The target was PXO1-73 from Bacillus, or possibly one domain of it: MGDLIGDIFGGILMSIPSKKEKMIRKNFKLLKNETWFKEIEQRYGRLMLFNHSIREFVKKEDLEAILKDVKKTNEFRYELEGILKQEKI

The starting binder was an antibody Fv: VH: QVQLVQSGAEVKKPGASVKVSCKASGYNIASYQMNWMRQAPGQGLEWMGWIRHDKGQITYADKFQGRVTFTLDTSISTAYMELSRLRSDDTAVYYCARIDYGKYLGAFDYWGQGTLVTVSS VL: DVVMTQSPLSLPVTLGQPASISCRSSQSLLNSWGRNKLHWYLQKPGQSPQLLIYLASKRASGVPDRFSGSGSGTDFTLKISRVEAEDVGVYYCMQDLDDHYTFGQGTKLEIK

Predicted starting complex, target first:
């Protein structure tokens, strides 16, 4: 266990994650491999991964499909950075 | 500091081909979508298509499918648009423009100066 | 094929007066995140087009605040609160919802 999703949930170690938690884990795992996302993590810090608005946004998305399309990836990134600015993280 | 500098005006006869160049400076031309537009005298802008070199992707507007070819030479940072079987109604100013995926999210942030192509007998 | 329709096609305006240009699309320009994939350009006489407004309502860098964009889905408006001599030219809307982009016909703004 020691993946990014486990770190995000910190003090809540669920033995059987819900469908929502599985989707969030999958989506953050996909984002972890993106250079632009690593740059965002450096700018805002890893605490952004616990933010409710960020998690709700990320869980809704089919990132496998999005990240295969450069235009859609840039649109997703734009929305993510907008939420980060709005949350004043 | 981004600049798009196009080749000079051309006069062609019907049936010929024309190849317009667009030299980019200040960024990596292979990593951005390059769009081509044209504008006939006294008329509006018409989108012709785009090329994204690093992804091997090309899209042509339906009207130009089969007559237009986009290529790119990364070694000299130059994009090309070739239009074949020219007709008099292909007389226009041809523009290249870069798409900005980041700041403007799909708008054209830089345009070349335009290349007048005149097709006459 | 997304069709973009501008009105009016010719817009004579008195200096200092407001101007308004309409752009309609044959289908919604909202992307999956609710952003309107609609942009406005100005082509001044003898020049290449330049970006004015992106995502329907956001001003590009260096664009004066007398320019504003509004609308959503299929109906969009560009407004100039007080027309100046330098605003003369042809205004185009453009959609980039998918891989095929289209321009409106253009609106020629002139000082009367």
């Amino acid at each position: 266990m020691g993946d990014l999703i486990g770190d995000i949930f910190g003090g809540i170690l669920m033995s059987i994650p819900s469908k929502k938690e599985k989707m969030i884990r999958k989506n953050f795992k996909l984002l972890k491999n993106e250079t632009w996302f690593k740059e965002i993590e450096q700018r805002y810090g890893r605490l952004m991964l616990f933010n409710h608005s960020i998690r709700e946004f990320v869980k809704k998305e089919d990132l496998e499909a999005i990240l295969k399309d450069v235009k859609k990836t840039n649109e997703f990134r734009y929305e993510l950075e907008g939420i980060l600015k709005q949350e004043k993280i | 500091q981004v600049q798009l500098v196009q080749s000079g005006a051309e006069v062609k006869k019907p049936g010929a081909s024309v190849k317009v160049s667009c030299k980019a400076s200040g960024y990596n031309i292979a990593s951005y979508q390059m769009n081509w537009m044209r504008q006939a005298p006294g008329q509006g802008l018409e989108w012709m298509g785009w090329i994204r070199h690093d992804k091997g992707q090309i899209t042509y507007a339906d009207k130009f499918q089969g007559r237009v070819t986009f290529t790119l030479d990364t070694s000299i940072s130059t994009a090309y648009m070739e239009l074949s079987r020219l007709r008099s109604d292909d007389t226009a100013v041809y523009y290249c423009a870069r798409i900005d995926y980041g700041k403007y999210l799909g708008a054209f942030d830089y345009w070349g100066q335009g290349t007048l192509v005149t097709v006459s007998s | 094929d997304v069709v973009m329709t501008q009105s009016p096609l010719s817009l004579p305006v008195t200096l200092g007066q407001p101007a308004s240009i309409s752009c309609r699309s044959s289908q919604s320009l909202l992307n999956s995140w609710g952003r309107n994939k609609l942009h406005w350009y100005l082509q001044k006489p003898g020049q290449s087009p330049q970006l004015l407004i992106y995502l329907a309502s956001k001003r590009a860098s260096g664009v004066p605040d007398r320019f504003s964009g509004s609308g959503s889905g299929t109906d969009f408006t560009l407004k100039i609160s007080r027309v100046e001599a330098e605003d003369v030219g042809v205004y185009y809307c453009m959609q980039d919802l998918d891989d095929h982009y289209t321009f409106g016909q253009g609106t020629k703004l002139e000082i009367k």

Binder residues are marked HC (heavy chain) or LC (light chain), and unmarked residues belong to the target. Numbering runs sequentially along each chain.

The site was mostly helical and centered on the stretch from Val70 to Glu79. The heavy chain lay against Val70, Lys71 and Asn74, while HC Leu105 and LC Leu55 shared Tyr78. LC Trp33 rested in a patch that included Phe57, Glu61 and Phe76. Salt bridges joined LC Arg35 to Glu79, LC Lys37 to Glu75 and LC Asp96 to Lys71.

The structures and binding effects here are model predictions, and experiments might show something different. Each trial was built on and compared with the template, the best design up to that point.

## Trial 1: HC 52 and LC 55

HC Arg52Tyr and LC Leu55Met together increased predicted affinity, and the variant became the template. Both positions kept their partners, HC Tyr52 against Val70 and LC Met55 against Tyr78. An aromatic ring may suit the nonpolar valine better than a charged arginine, though neither change was tested alone. Elsewhere, HC Gln33 gained a hydrogen bond to Asn74 and HC Lys55 one to the Leu67 backbone, while LC Trp33 lost its hydrogen bond to Glu61 and its contact with Ile66 and Phe76.

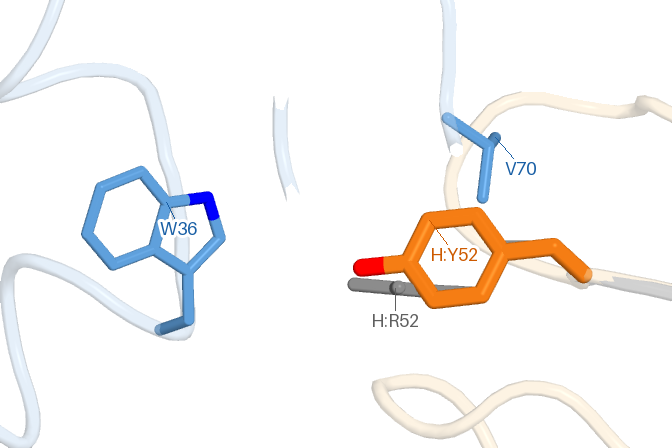
HC Arg52Tyr is shown with the old side chain in gray, the new in orange and target Trp36 and Val70 in blue, with the old binder laid onto the new pose. Only one of the repeated predictions is pictured each time, with dashes for its possible hydrogen bonds; the text goes by what most predictions agree on, which may be fewer bonds.

## Trial 2: HC 30 and HC 34

HC Ala30Ser with HC Met34Ile left predicted affinity about the same, so the template stayed. Neither CDR-H1 position made lasting contact with the target, before or after.

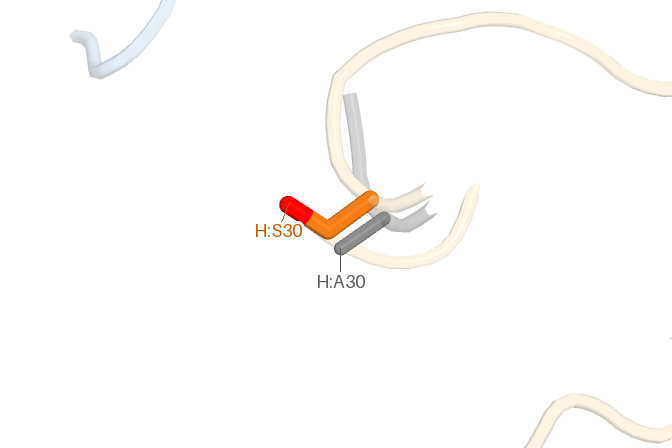
HC Ala30Ser has no target residue near enough to be drawn.

## Trial 3: HC 105 and LC 33

With HC Leu105Pro and LC Trp33Tyr, predicted affinity increased, and both changes were carried forward. LC Tyr33 kept the tryptophan's contacts with Phe57, Glu61, Glu75 and Glu79, and recovered the Phe76 contact and the hydrogen bond to Glu61. A smaller ring tipped with a hydroxyl plausibly fitted this aromatic and acidic patch better. HC Pro105 stayed on Tyr78 but gave up Asn74 and Glu75. How the gain divided between the changes remained open.

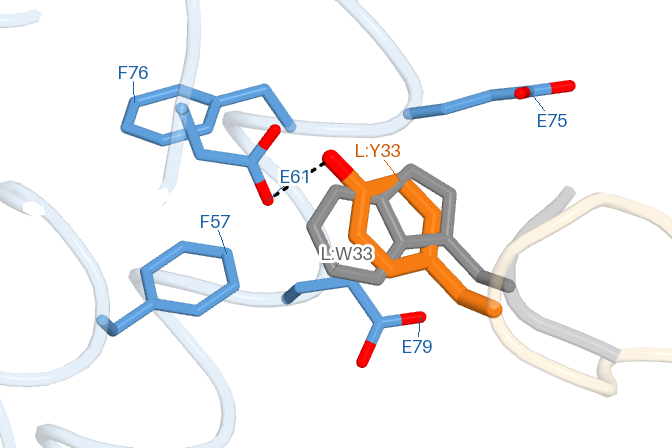
LC Trp33Tyr appears among target Phe57, Glu61, Glu75, Phe76 and Glu79.

## Trial 4: HC 107 and LC 55

HC Ala107Ser and LC Met55Leu made little difference to predicted affinity and were not kept. HC 107 remained off the interface, and leucine at LC 55 met Tyr78 as methionine had. This indirectly suggested that HC Tyr52 had mattered more in trial 1.

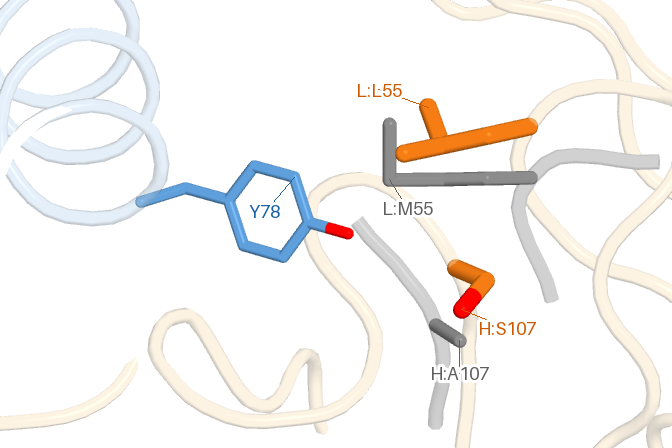
LC Met55Leu and HC Ala107Ser are shown with target Tyr78.

## Trial 5: HC 57 and LC 101

After HC Gln57Val and LC Tyr101Leu, predicted affinity held steady, as did the template. HC Val57 still leaned on Val70 but lacked the glutamine's hydrogen bonds to Asp69 and the Val70 backbone. LC 101 only grazed Lys71 with either side chain.

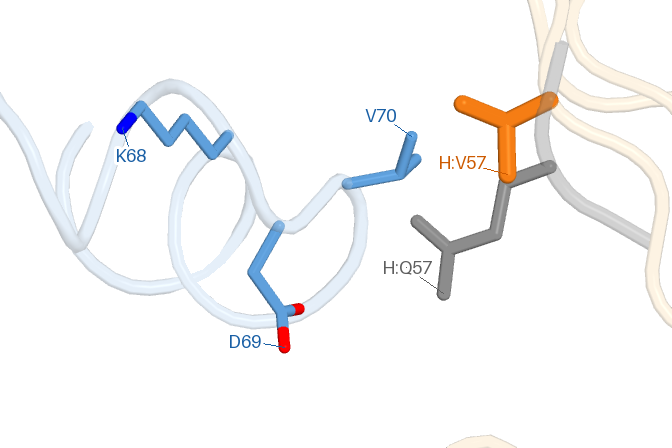
HC Gln57Val sits beside target Lys68, Asp69 and Val70.

## Trial 6: LC 33 and LC 37

LC Tyr33Ala plus LC Lys37Asn sharply decreased predicted affinity, and the pair was dropped. LC Ala33 lost the ring's whole footprint, including the hydrogen bond to Glu61, and LC Asn37 lost the salt bridge to Glu75. Alanine was probably too short to fill the patch, and asparagine offered no charge to match the glutamate. Either loss, or both, could explain the result.

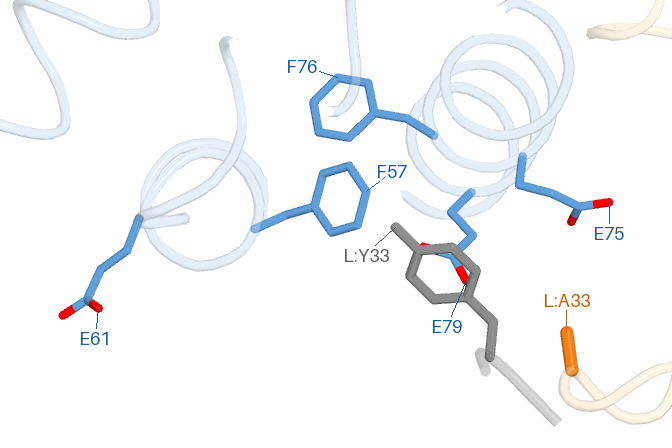
LC Tyr33Ala is drawn with target Phe57, Glu61, Glu75, Phe76 and Glu79.

## Trial 7: HC 101 and LC 96

Combining HC Tyr101Phe with LC Asp96Asn decreased predicted affinity, so neither was kept. The HC 101 ring stayed on Asn74 but traded Val70 for Arg77 and Tyr78. Neutral LC Asn96 lost the salt bridge and backbone hydrogen bond to Lys71, and only brushed Glu75 and Tyr78. The broken charge pair was a plausible cause, but the missing hydroxyl could also have contributed.

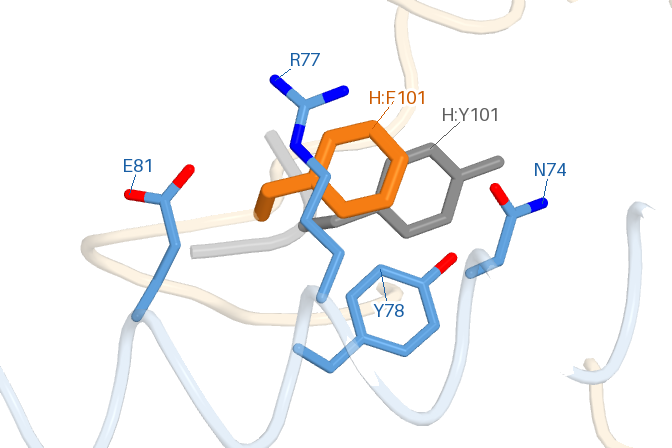
HC Tyr101Phe is shown near target Asn74, Arg77, Tyr78 and Glu81, with the old binder overlaid on the new pose.

## Trial 8: LC 31

LC Asn31Arg alone brought a large decrease in predicted affinity and was discarded. The asparagine had rested against Glu75, whereas the arginine found no stable partner despite the acidic surface. Nearby, LC Tyr33 lost its Phe57 contact and its hydrogen bond to Glu61. The long side chain may have unsettled the way CDR-L1 sat on the target.

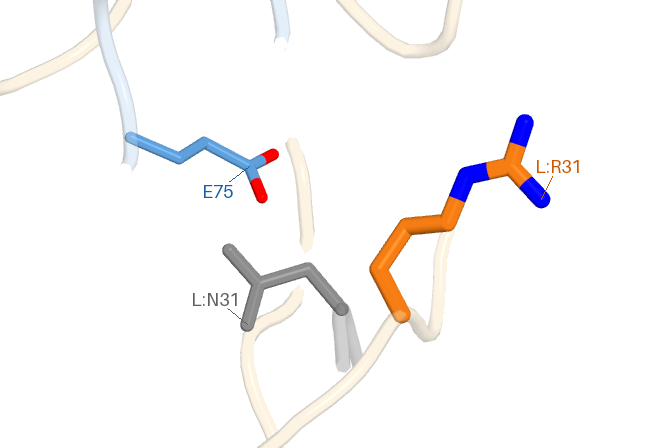
LC Asn31Arg appears with target Glu75.

## Trial 9: LC 98 and LC 99

LC Asp98Ser and LC Asp99Ile left predicted affinity essentially unchanged, and the template stood. LC 98 stayed at the fringe of Lys71, while LC Ile99 removed a negative charge from beside Asp69. Any relief from that repulsion may have been offset, since LC Asp96 lost its salt bridge to Lys71.

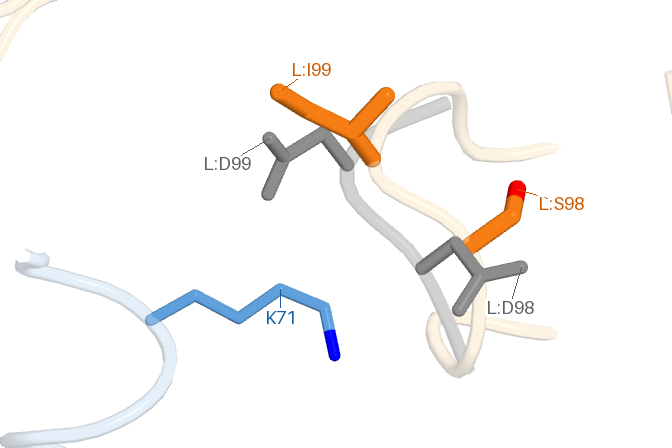
LC Asp99Ile and LC Asp98Ser are drawn with target Lys71.

## Trial 10: HC 55

With HC Lys55Ile, predicted affinity decreased, so the lysine stayed. Isoleucine preserved the contact with Val70 but lost a salt bridge to Glu34 and the hydrogen bond to the Leu67 backbone. HC Trp50 also came away from Val70. The lysine's charged tip appeared to supply something that hydrocarbon alone could not.

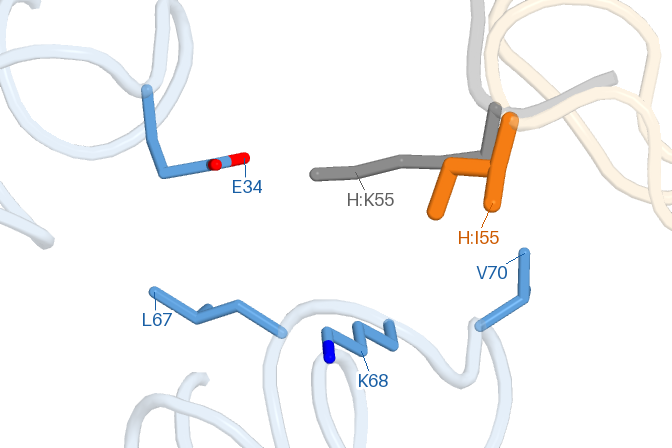
HC Lys55Ile is shown among target Glu34, Leu67, Lys68 and Val70.

## Trial 11: HC 57

HC Gln57Val, this time by itself, had no clear effect on predicted affinity and was not adopted. Again the hydrogen bonds to Asp69 and the Val70 backbone disappeared while contact with Val70 remained. Such bonds compete with water, which may be why they seemed worth little here.

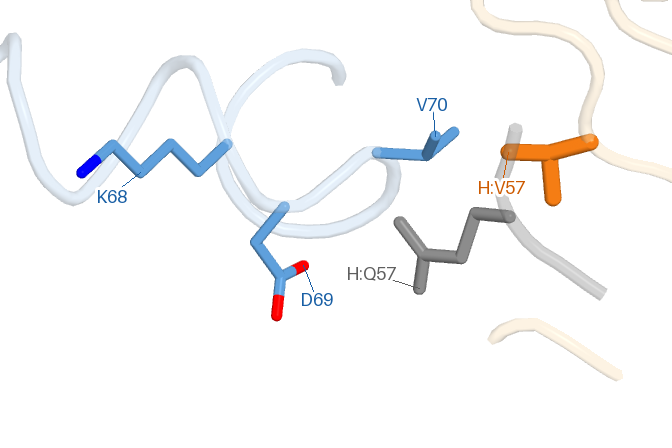
HC Gln57Val appears next to target Lys68, Asp69 and Val70.

## Trial 12: HC 102

HC Gly102Leu increased predicted affinity and entered the template. Glycine, having no side chain, had only skimmed Arg77, Tyr78 and Glu81. Leucine settled against Glu81, and neighboring HC Tyr101 gained contact with Arg77. The added bulk probably filled a gap along the helix, where even charged residues offer nonpolar stems to pack against.

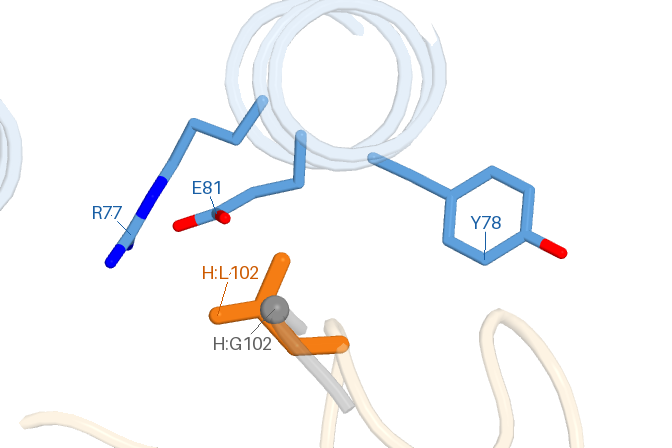
HC Gly102Leu is drawn with target Arg77, Tyr78 and Glu81.

## Trial 13: HC 105

Following HC Pro105Asn, predicted affinity stayed level, and proline was retained. Asparagine lay against Tyr78 too, so this contact did not seem to require proline's rigid ring. HC Tyr101 exchanged its Arg77 packing for a hydrogen bond to Lys71.

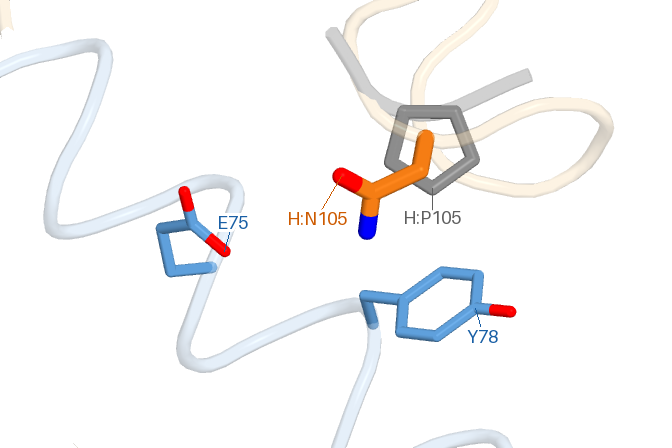
HC Pro105Asn sits near target Glu75 and Tyr78.

## Trial 14: LC 31

LC Asn31Arg, tried on the updated template, decreased predicted affinity steeply and was dropped again. Old and new side chains both made only marginal contact with Glu75, which explained little. As in trial 8, however, LC Tyr33 lost Phe57 and its hydrogen bond to Glu61, strengthening the case for an indirect effect on the loop.

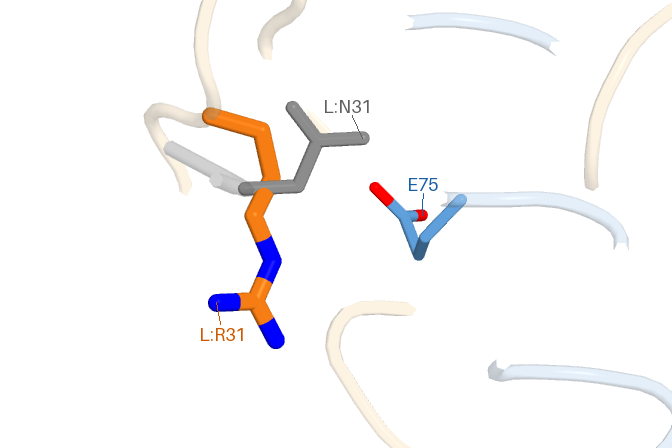
LC Asn31Arg is shown with target Glu75, with the old binder superimposed on the new pose.

## Trial 15: LC 99

LC Asp99Lys produced no appreciable shift in predicted affinity and was set aside. Reversing the charge ended the like-charge pairing with Asp69, but the lysine formed no steady contact of its own. That repulsion had apparently cost little.

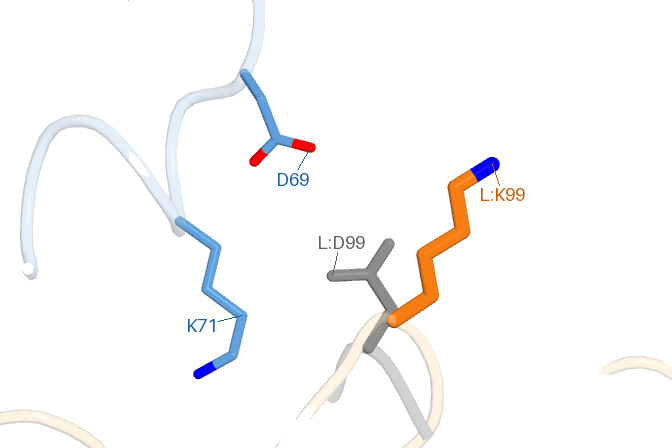
LC Asp99Lys appears with target Asp69 and Lys71.

## Trial 16: LC 55 and LC 97

LC Met55Leu with LC Leu97Pro greatly decreased predicted affinity, leaving the template as it was. LC Leu55 still met Tyr78, and LC 97 went from brushing Lys71 and Glu75 to brushing only Lys71. These contacts did not explain so large an effect. Because LC Met55Leu had been tolerated in trial 4, proline was the likelier cause, perhaps by constraining the CDR-L3 backbone next to LC Asp96.

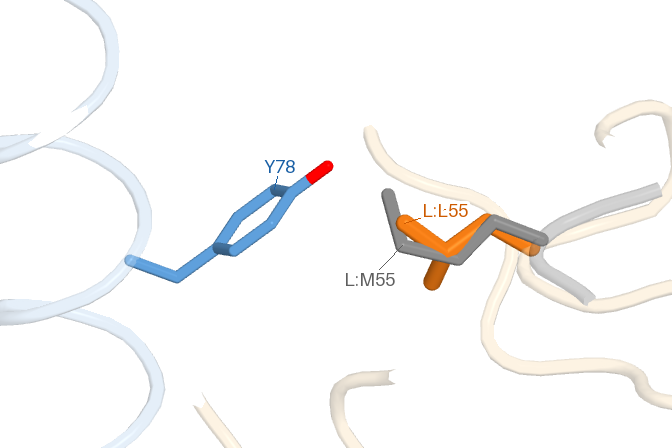
LC Met55Leu is drawn beside target Tyr78.

## Trial 17: LC 55 and LC 99

With LC Met55Glu and LC Asp99His, predicted affinity remained about where it was, and neither change was kept. LC Glu55 retained only a glancing contact with Tyr78. LC His99 formed a hydrogen bond to Asp69, while HC Gln57 lost its own to that residue. The effects may have canceled, or each may have been small.

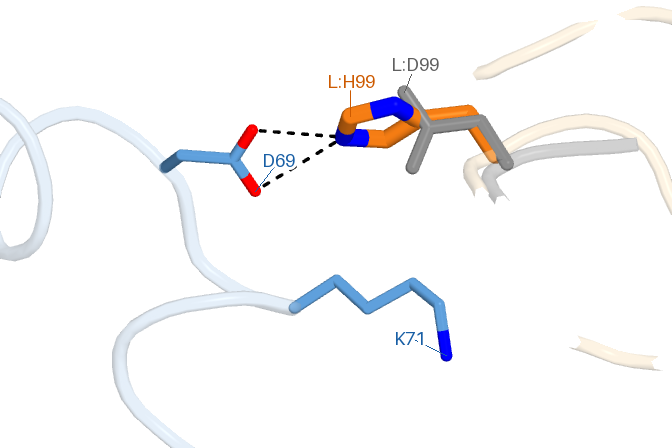
LC Asp99His is shown near target Asp69 and Lys71.

## The best design and what the target wants

The best variant was the template from trial 12: VH: QVQLVQSGAEVKKPGASVKVSCKASGYNIASYQMNWMRQAPGQGLEWMGWIYHDKGQITYADKFQGRVTFTLDTSISTAYMELSRLRSDDTAVYYCARIDYLKYPGAFDYWGQGTLVTVSS VL: DVVMTQSPLSLPVTLGQPASISCRSSQSLLNSYGRNKLHWYLQKPGQSPQLLIYMASKRASGVPDRFSGSGSGTDFTLKISRVEAEDVGVYYCMQDLDDHYTFGQGTKLEIK

It carried HC Arg52Tyr, HC Gly102Leu, HC Leu105Pro, LC Trp33Tyr and LC Leu55Met. Its predicted affinity was far higher than the starting binder's, and its interface was modeled with moderate confidence.

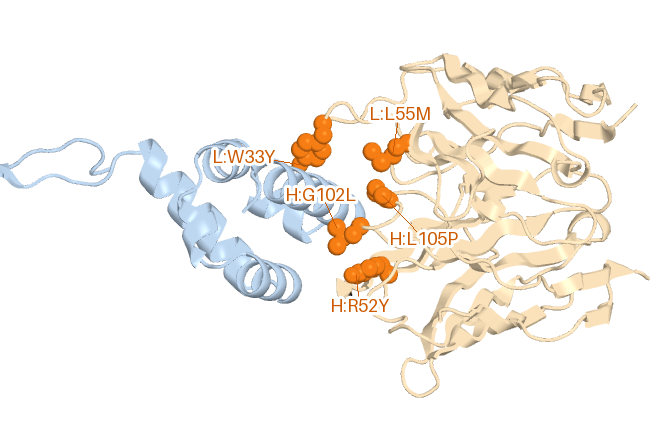
The whole final complex has the target in pale blue and the binder in pale orange, with side chains that differ from the start as orange spheres.

On the light chain, the predictions favored a hydrogen-bonding aromatic, tyrosine, at LC 33 for the patch around Phe57, Glu61 and Phe76, with a compact asparagine nearby at LC 31. The best design also kept complementary charges, pairing LC Lys37 with Glu75, LC Asp96 with Lys71 and LC Arg35 with Glu79, though none of these was tested in isolation.

On the heavy chain, the clearest predicted preferences were lysine over isoleucine at HC 55, reaching Glu34, and leucine over glycine at HC 102, against Glu81. Tyrosines at HC 52, over Val70, and HC 101, along Asn74 and Arg77, had support only from paired changes. HC 57, HC 105, LC 55 and LC 99 tolerated quite different side chains.

The predictions argued against arginine at LC 31, against removing the LC 33 ring together with the LC 37 charge, and against losing the LC 96 charge together with the HC 101 hydroxyl. Proline at LC 97 was probably disfavored too, which suggested that residues with little contact of their own could still matter by holding a binding loop in shape.